A Minibinder at the Active-Site Cleft of Archemetzincin

A glutamate beside a cluster of histidines, the catalytic signature of zinc metalloproteases, marked the site on the target, an archemetzincin from Chloroflexota. All structures and changes in binding described here came from a model's predictions and scoring, with no laboratory measurement.

Target sequence: MKIVLIPLGNIDSEIIEELRNKVKAIFHCPVEMETGFSDLAQAYNRQREQYLASELLVILNAGKKGENERVVGIADVDLYAPGLNFVFGEADIRSGTAIISLCRLRQEYYGLPPDKNLFLIRAIKEIVHELGHTFGLGHCSDSKCVMHFSNSLADTDWKEVNFCPKCCPKMEFVI

Starting binder, 66 residues: EEYERYPSHVSFDGAEELGIPVWFNGRWVPFAEITDEELEEALQSDELHPDFKRAIAKALAERRAQ

Here is the predicted structure of the unmutated complex.
Amino acid sequence: MKIVLIPLGNIDSEIIEELRNKVKAIFHCPVEMETGFSDLAQAYNRQREQYLASELLVILNAGKKGENERVVGIADVDLYAPGLNFVFGEADIRSGTAIISLCRLRQEYYGLPPDKNLFLIRAIKEIVHELGHTFGLGHCSDSKCVMHFSNSLADTDWKEVNFCPKCCPKMEFVI
Amino acid sequence: EEYERYPSHVSFDGAEELGIPVWFNGRWVPFAEITDEELEEALQSDELHPDFKRAIAKALAERRAQ
């Protein structure tokens, strides 16, 4: 089992490397970074000034090199899905691909003082959550579980980065 | 759902207190400018995602409690 992080657009390589190290520590498997995609125009919605997450997932899946890997795209543009205002990320369980966006995870987006550690832990929680979906997990009722549905960033800040005792055994069949 | 895709969060974070606009009825609008009637109509929509409708219902309840 291998996890691949793919930058979508211009992502600070230091951020990707920090995320790679943390995801590796959580999943105990190889986590690699690959060359990203710079042209996201097919996913762009001009009226919304947002990118359609499902189109980015299609691009990521087309570049996927094997069935024994999970792919997470790391974007820093605003994402949406049909019928939603925006999304922090999206996973496709069947294809083993996921995407997250960093832009709304920063304190600066909300006019608050920068906090790099908070930003990184939020991004890690989103990555772990989306990877959990690619392994077949649904949402968990335990508010401390990373698989808990977050209705806000406060919910994300409250939950832990790890799978709870009910979700963790389900992951052992996949990893 | 045949192929499950999971948006990780649906939120109004910053919409009220910071004026961050919401995509609603085909445009970006300040949340304060969306009427209670428009929000109630959206709750009846088959076009909106259930998670977004839950966020709308919560925001409407909070608005009415003020």
């Amino acid at each position: 089992m291998k996890i691949v992080l793919i930058p979508l657009g211009n992502i600070d390589s230091e951020i990707i490397e920090e995320l790679r190290n943390k995801v590796k520590a959580i999943f105990h498997c190889p986590v690699e970074m690959e060359t990203g995609f710079s042209d996201l125009a097919q996913a762009y919605n001009r009226q919304r000034e947002q990118y359609l997450a499902s189109e980015l997932l299609v691009i990521l899946n087309a570049g996927k090199k094997g069935e024994n890997e999970r792919v997470v795209g790391i974007a820093d543009v605003d994402l949406y899905a049909p019928g939603l205002n925006f999304v922090f990320g999206e996973a496709d369980i069947r294809s083993g691909t996921a995407i997250i966006s960093l832009c709304r995870l920063r304190q600066e987006y909300y006019g608050l003082p920068p906090d790099k550690n908070l930003f990184l832990i939020r991004a890690i929680k989103e990555i772990v959550h989306e990877l959990g979906h690619t392994f077949g997990l649904g949402h968990c009722s335990d508010s401390k579980c990373v698989m808990h549905f977050s209705n806000s960033l406060a919910d994300t800040d409250w939950k832990e980065v790890n799978f709870c005792p009910k979700c963790c055994p389900k992951m052992e069949f996949v990893i | 759902e045949e192929y499950e895709r999971y948006p990780s969060h649906v939120s109004f974070d910053g919409a009220e207190e910071l004026g961050i606009p919401v995509w609603f009825n085909g445009r970006w609008v300040p949340f304060a400018e969306i009427t209670d009637e428009e929000l109630e109509e959206a709750l009846q929509s088959d076009e909106l995602h259930p998670d977004f409708k839950r966020a709308i219902a919560k925001a409407l309840a909070e608005r009415r409690a003020q």

The binder laid its first strand along the target's strand around Gly89 and Ala91, with binder Ser8 hydrogen-bonded to that glutamate, Glu130. Each variant was built on and compared with the best design so far, called the reference.

The first variant was p.Leu18Phe/p.Leu48Val. Both leucines sat in binder loops, Leu18 against target Tyr110 and Leu48 grazing target Gly83. The pair was superior by the score and became the reference. Phe18 reached Leu112 as well as Tyr110, while Val48 stayed marginal. The larger ring may have covered this hydrophobic patch better, although contacts also shifted around binder His9 and Val10.

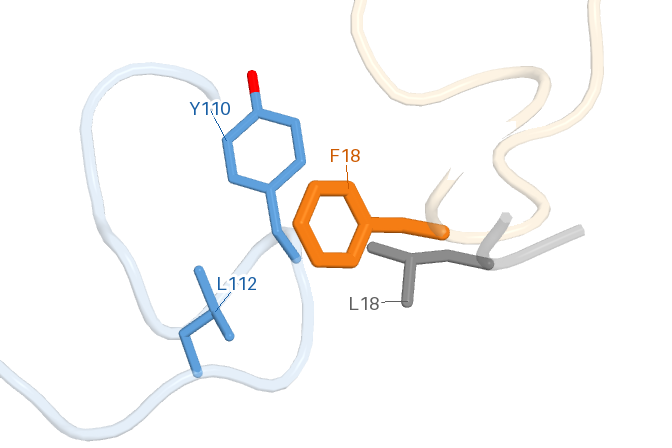
The p.Leu18Phe edit beside target Tyr110 and Leu112, with the old side chain gray, the new one orange and target residues blue. The close-ups each come from a single predicted structure, whose polar contacts are dashed; the discussion ignores those that don't recur across predictions.

In p.Val10Gly, the loop following the first strand gave up a side chain that touched target Phe86, Phe88, Asn151 and Ser152. This edit was predicted to boost binding and was kept. Gly10 only brushed Phe86, Phe88 and Asn151, so added packing here could not explain the gain. Glycine perhaps relieved crowding or allowed a backbone turn that branched valine resisted.

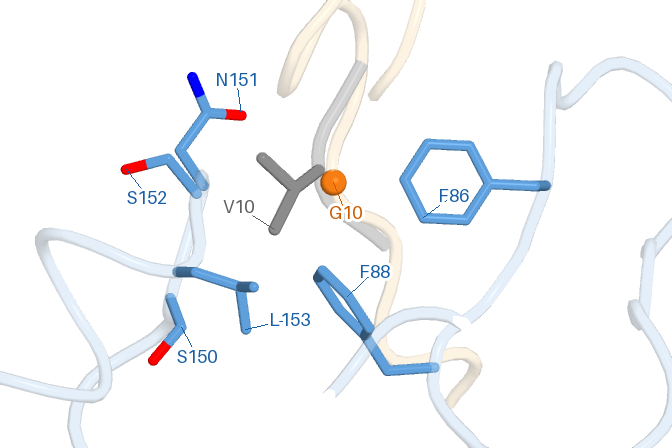
The p.Val10Gly edit near target Phe86, Phe88, Asn151 and Ser152.

The variant p.Tyr6Thr/p.Trp28Glu/p.His49Thr replaced three ring side chains. Strand residue Tyr6 had paired with target Ala91 and rested on Ile93 and His133. Trp28, on the third strand, had lain against target Arg48 and Gln50, and loop residue His49 against Gly83 and Leu84. The result was far inferior by the score, and the model could not place the binder reliably. Shrinking several broad contacts at once probably removed too much support.

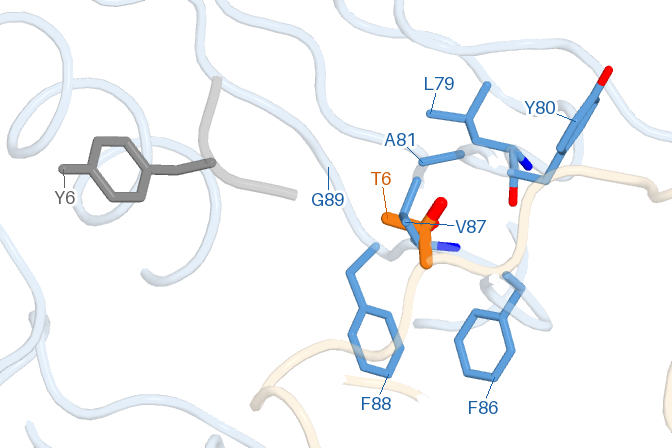
The p.Tyr6Thr edit, overlaid on the earlier design's pose, with target Phe86, Val87, Phe88 and Gly89.

With p.Gly10Val/p.Phe52Tyr, valine returned to the lightly touching position 10, and a hydroxyl was added to a ring in the second helix that covered target Leu84 and Asn85. Binding was predicted to diminish. Val10 met Phe86, and Tyr52 kept the same partners as phenylalanine. The earlier preference for glycine could account for the decline, leaving the hydroxyl's effect unresolved.

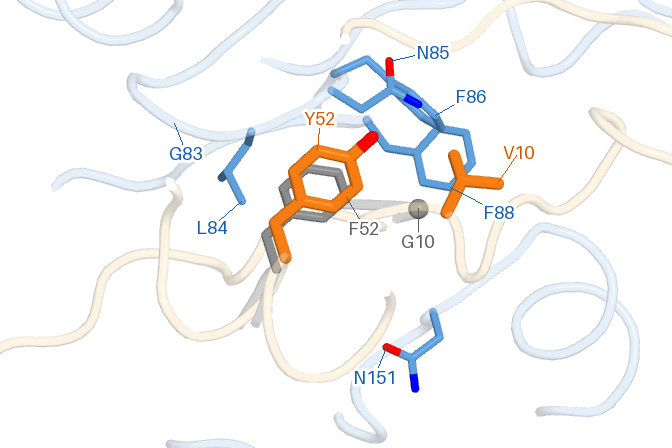
The p.Gly10Val/p.Phe52Tyr edits with target Leu84, Asn85, Phe86 and Phe88.

Next came p.Ser11Gly/p.Val48Leu. Loop residue Ser11 had hydrogen-bonded through its backbone to target Asn85, and Val48 had skimmed Gly83. Superior by the score, this variant took over as the reference. Gly11 preserved the bond, and Leu48 settled against Gly83. Either a more accommodating loop or the added packing could have helped.

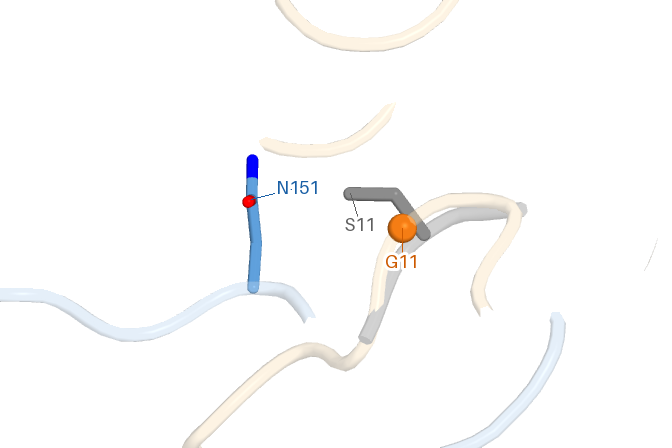
The p.Ser11Gly edit near target Asn151.

Before p.Pro7Ser/p.Gly10Pro/p.Asp51Arg, strand residue Pro7 touched target Leu84 and Glu90, Gly10 lay lightly by Phe86 and Phe88, and helical Asp51 met Phe149. The combination proved inferior by the score. Ser7 hydrogen-bonded to Glu90 but left Leu84, Pro10 pressed on Phe86 and Phe88, and Arg51 stayed on Phe149. Binder Gly11 lost its bond to Asn85, suggesting that proline may have distorted the loop.

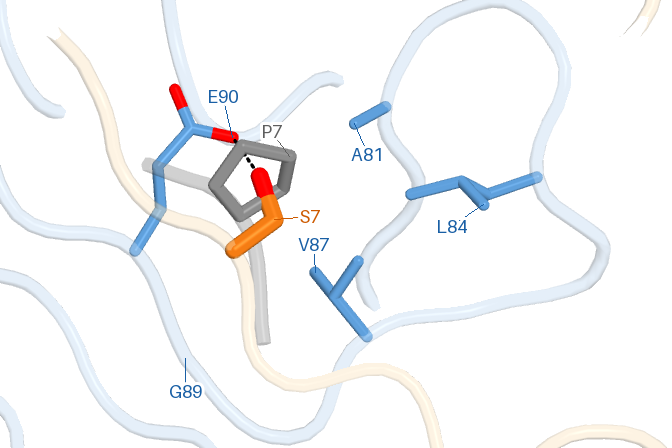
The p.Pro7Ser edit with target Leu84, Gly89 and Glu90.

In p.Trp28His/p.Phe52Val, the edited residues were the tryptophan on target Arg48 and Gln50 and the phenylalanine on Leu84 and Asn85. The model predicted diminished binding. His28 retained the hydrogen bond to the Arg48 backbone but no longer reached Gln50, and Val52 touched only Leu84. The smaller side chains apparently covered too little surface.

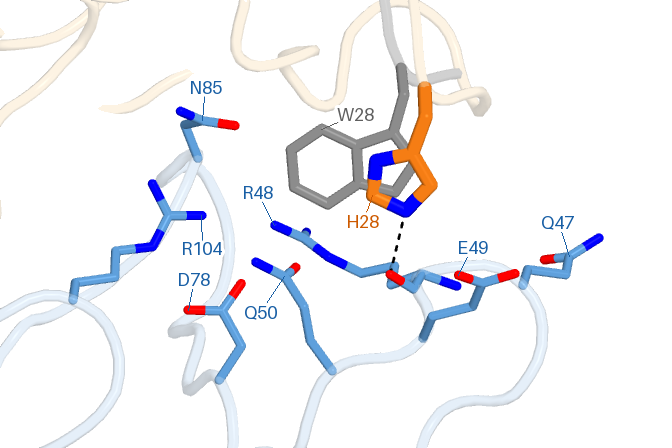
The p.Trp28His edit beside target Arg48 and Gln50.

The variant p.Glu2Leu/p.Leu48Val/p.Arg54Glu altered the binder's periphery. Glu2, near the amino terminus, had no stable partner, Leu48 rested on target Gly83, and helical Arg54 grazed Phe149. It was predicted to boost binding and became the reference. Neither Leu2 nor Glu54 held a lasting contact, and Val48 scarcely reached Gly83, so the contacts at these positions did not explain the gain. Position 48 had now changed in both directions within improved variants, which suggested little preference there.

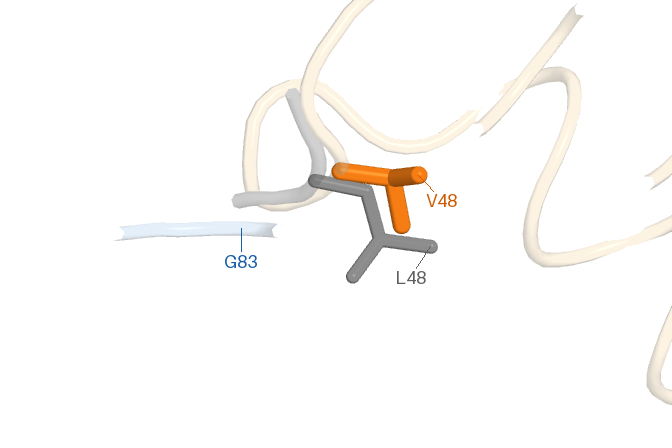
The p.Leu48Val edit near target Gly83.

Positive charges entered with p.Leu2Lys/p.Phe52Arg, replacing the unengaged leucine and the ring over target Leu84 and Asn85. This variant was far inferior by the score. Lys2 found no steady partner, and Arg52 kept both neighbors, but binder Gly10 lost a backbone hydrogen bond to Phe86 that was present in the reference. A charged side chain against hydrophobic Leu84 seemed the likelier cause.

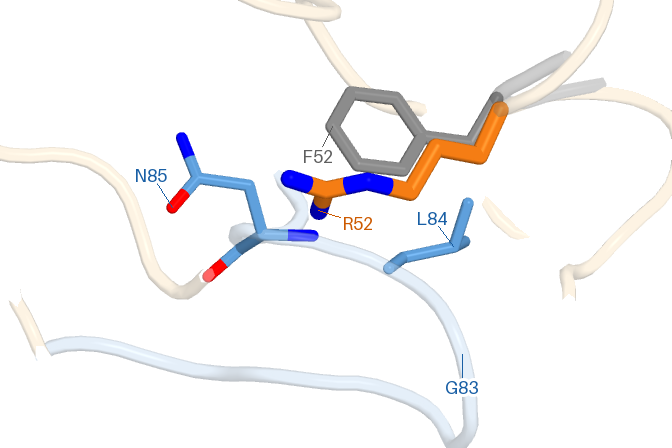
The p.Phe52Arg edit with target Gly83, Leu84 and Asn85.

The edits p.His9Asp/p.Gly11Asn fell where the strand met the loop. His9 had contacted target Leu84 and Phe149, and Gly11 had bonded to Asn85. A large drop in binding was predicted. Asp9 lay against Leu84, Val87 and Phe149, while Asn11 kept the backbone bond. Sheltering a carboxylate among nonpolar groups was probably costly, and asparagine may also have constrained the loop.

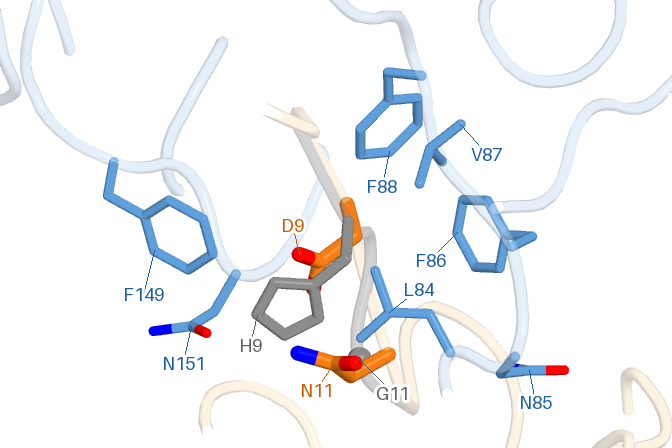
The p.His9Asp/p.Gly11Asn edits with target Leu84, Asn85, Val87 and Phe149.

Three loop positions changed in p.Glu4Gln/p.Asp13Glu/p.Phe18Leu. Glu4 had paired with the backbone of target Ile93 close to the similarly charged Asp92. Asp13 had touched Ser152 and bonded to the Leu153 backbone, and Phe18 had spanned Tyr110 and Leu112. The variant was inferior by the score. Gln4 removed the like-charge pairing and Glu13 reached further, to Phe86 and Tyr110, but Leu18 lost Leu112. That loss may have outweighed the rest, consistent with the first variant.

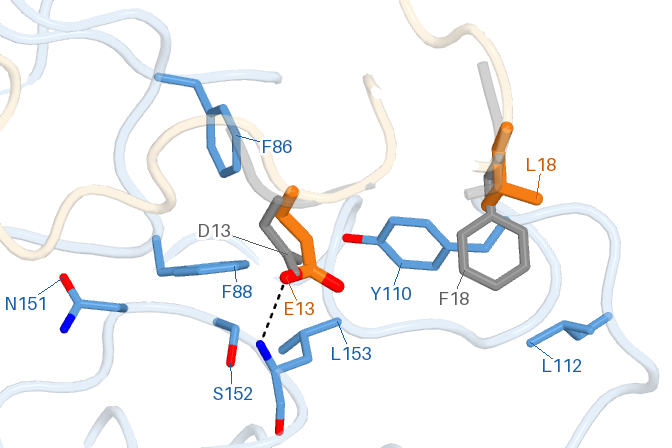
The p.Asp13Glu/p.Phe18Leu edits with target Tyr110, Leu112, Ser152 and Leu153.

The single edit p.Ser8Pro replaced the strand residue that paired with the backbone of target Phe88 and Gly89 and hydrogen-bonded to Glu130. It was predicted to diminish binding. Pro8 kept the bond to Phe88 but merely rested on Gly89 and Glu130. Binder Tyr6 also lost its pairing with Ala91, and Arg5 its salt bridge with Asp92. Lacking both an amide hydrogen and a hydroxyl, proline probably loosened the strand beyond its own position.

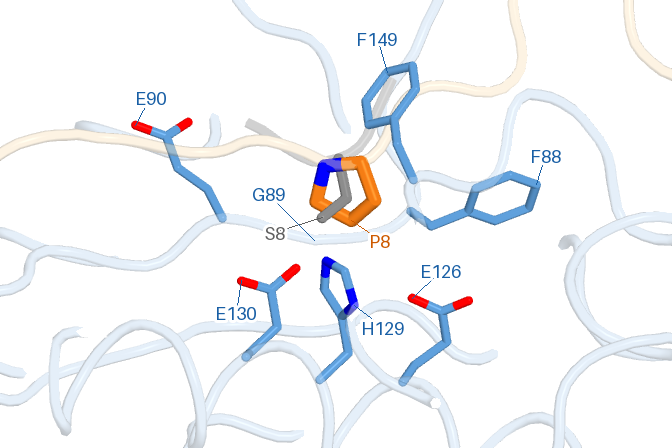
The p.Ser8Pro edit with target Phe88, Gly89 and Glu130.

In p.Pro7Phe/p.Ser8Ala/p.Ile20Tyr, the same serine changed along with Pro7, which lay on target Leu84 and Glu90, and loop residue Ile20, which met Tyr109 and Tyr110. The score ranked it far inferior, and no dependable binding arrangement emerged. Alanine could not supply the hydroxyl for Glu130, and either new ring might have crowded the interface, but the causes could not be separated.

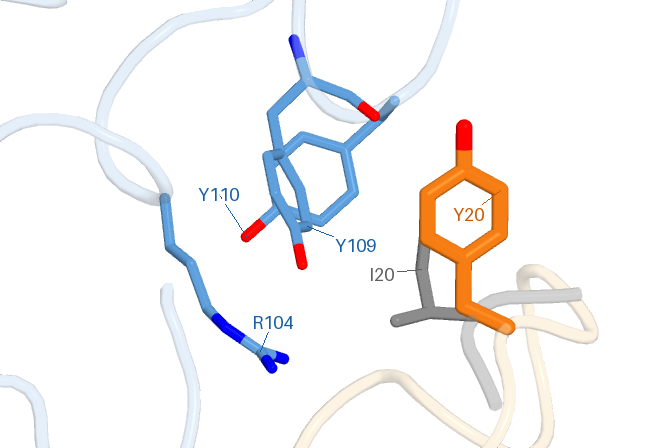
The p.Ile20Tyr edit, overlaid on the earlier design's pose, with target Arg104, Tyr109 and Tyr110.

The pair p.Gly10Tyr/p.Pro21Lys replaced the glycine bonded to the backbone of target Phe86 and a loop proline that brushed Asn85. Predicted binding diminished. Tyr10 reached widely, touching Phe88 and Ser150 through Leu153 and hydrogen-bonding to Glu126 and Thr156, while Lys21 had no regular partner. However, the backbone bond to Phe86 disappeared, as did that from binder Trp23 to Asn85. The ring may have gained its contacts by displacing the backbone.

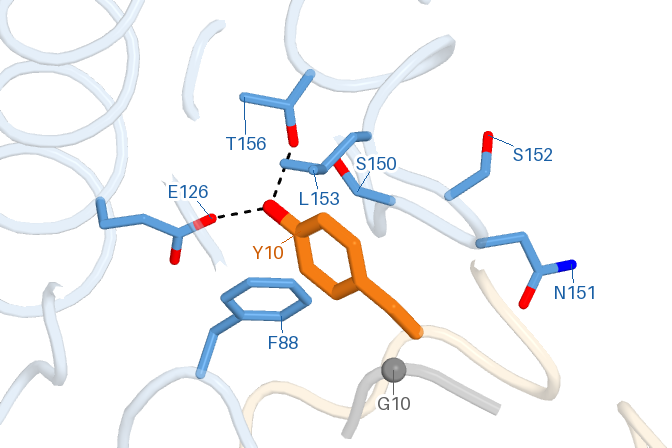
The p.Gly10Tyr edit with target Phe88, Glu126, Asn151 and Thr156.

In p.Gly10Trp/p.Trp23Asp, that glycine changed together with Trp23 of the second strand, which lay on target Gln47 and Arg48 and bonded through its backbone to Asn85. Binding was predicted to diminish sharply, and the binder's position became uncertain. Bulk at position 10 and loss of the broad ring at position 23 were both plausible causes.

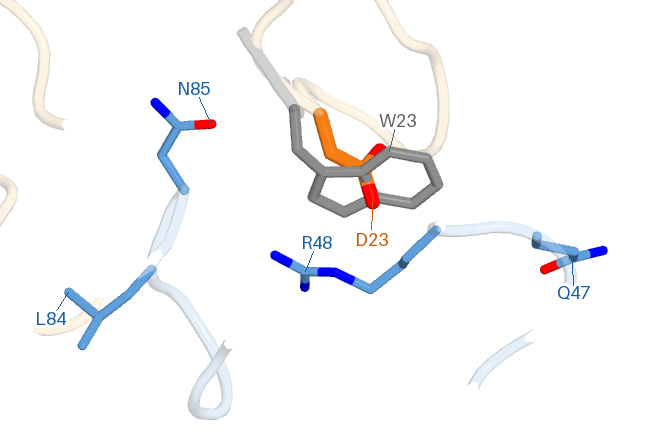
The p.Trp23Asp edit, overlaid on the earlier design's pose, with target Gln47, Arg48 and Asn85.

The best design was therefore the eighth variant, which carried p.Glu2Leu/p.Val10Gly/p.Ser11Gly/p.Leu18Phe/p.Leu48Val/p.Arg54Glu relative to the start. It was far superior to the starting binder by the score, with a confidently predicted interface.

Final binder: ELYERYPSHGGFDGAEEFGIPVWFNGRWVPFAEITDEELEEALQSDEVHPDFKEAIAKALAERRAQ

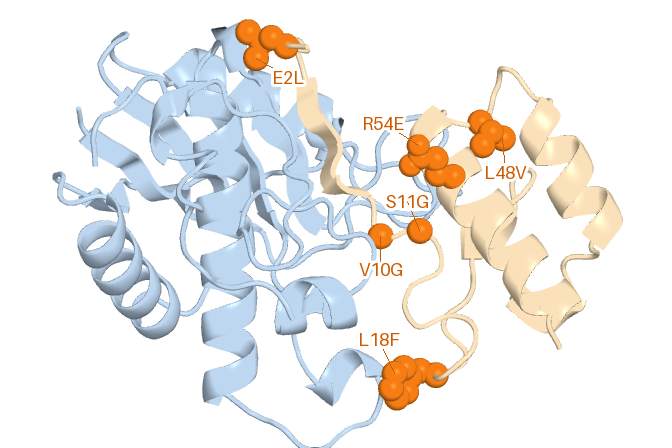
The final complex, with the target pale blue, the binder pale orange and the side chains that differ from the start as orange spheres.

For this target, the predictions favored backbone pairing from binder positions 4 to 10 along target Ile93 to Phe86, with Ser8 offering an amide hydrogen to Gly89 and a hydroxyl to Glu130. They favored glycine at position 10, where no larger residue appeared in an improved successor, and more tentatively at position 11. Around this core, the preferred design placed binder Tyr6 on target Ile93 and His133, Phe18 on Tyr110 and Leu112, Trp23 and Trp28 around Arg48, and His9, His49 and Phe52 around Leu84, although these residues were tested only in combinations. The predictions disfavored proline at position 8 and, with less certainty about the individual edits, bulk at position 10, smaller replacements for the aromatic side chains, and charge at positions 9 and 52 against the target's hydrophobic surface.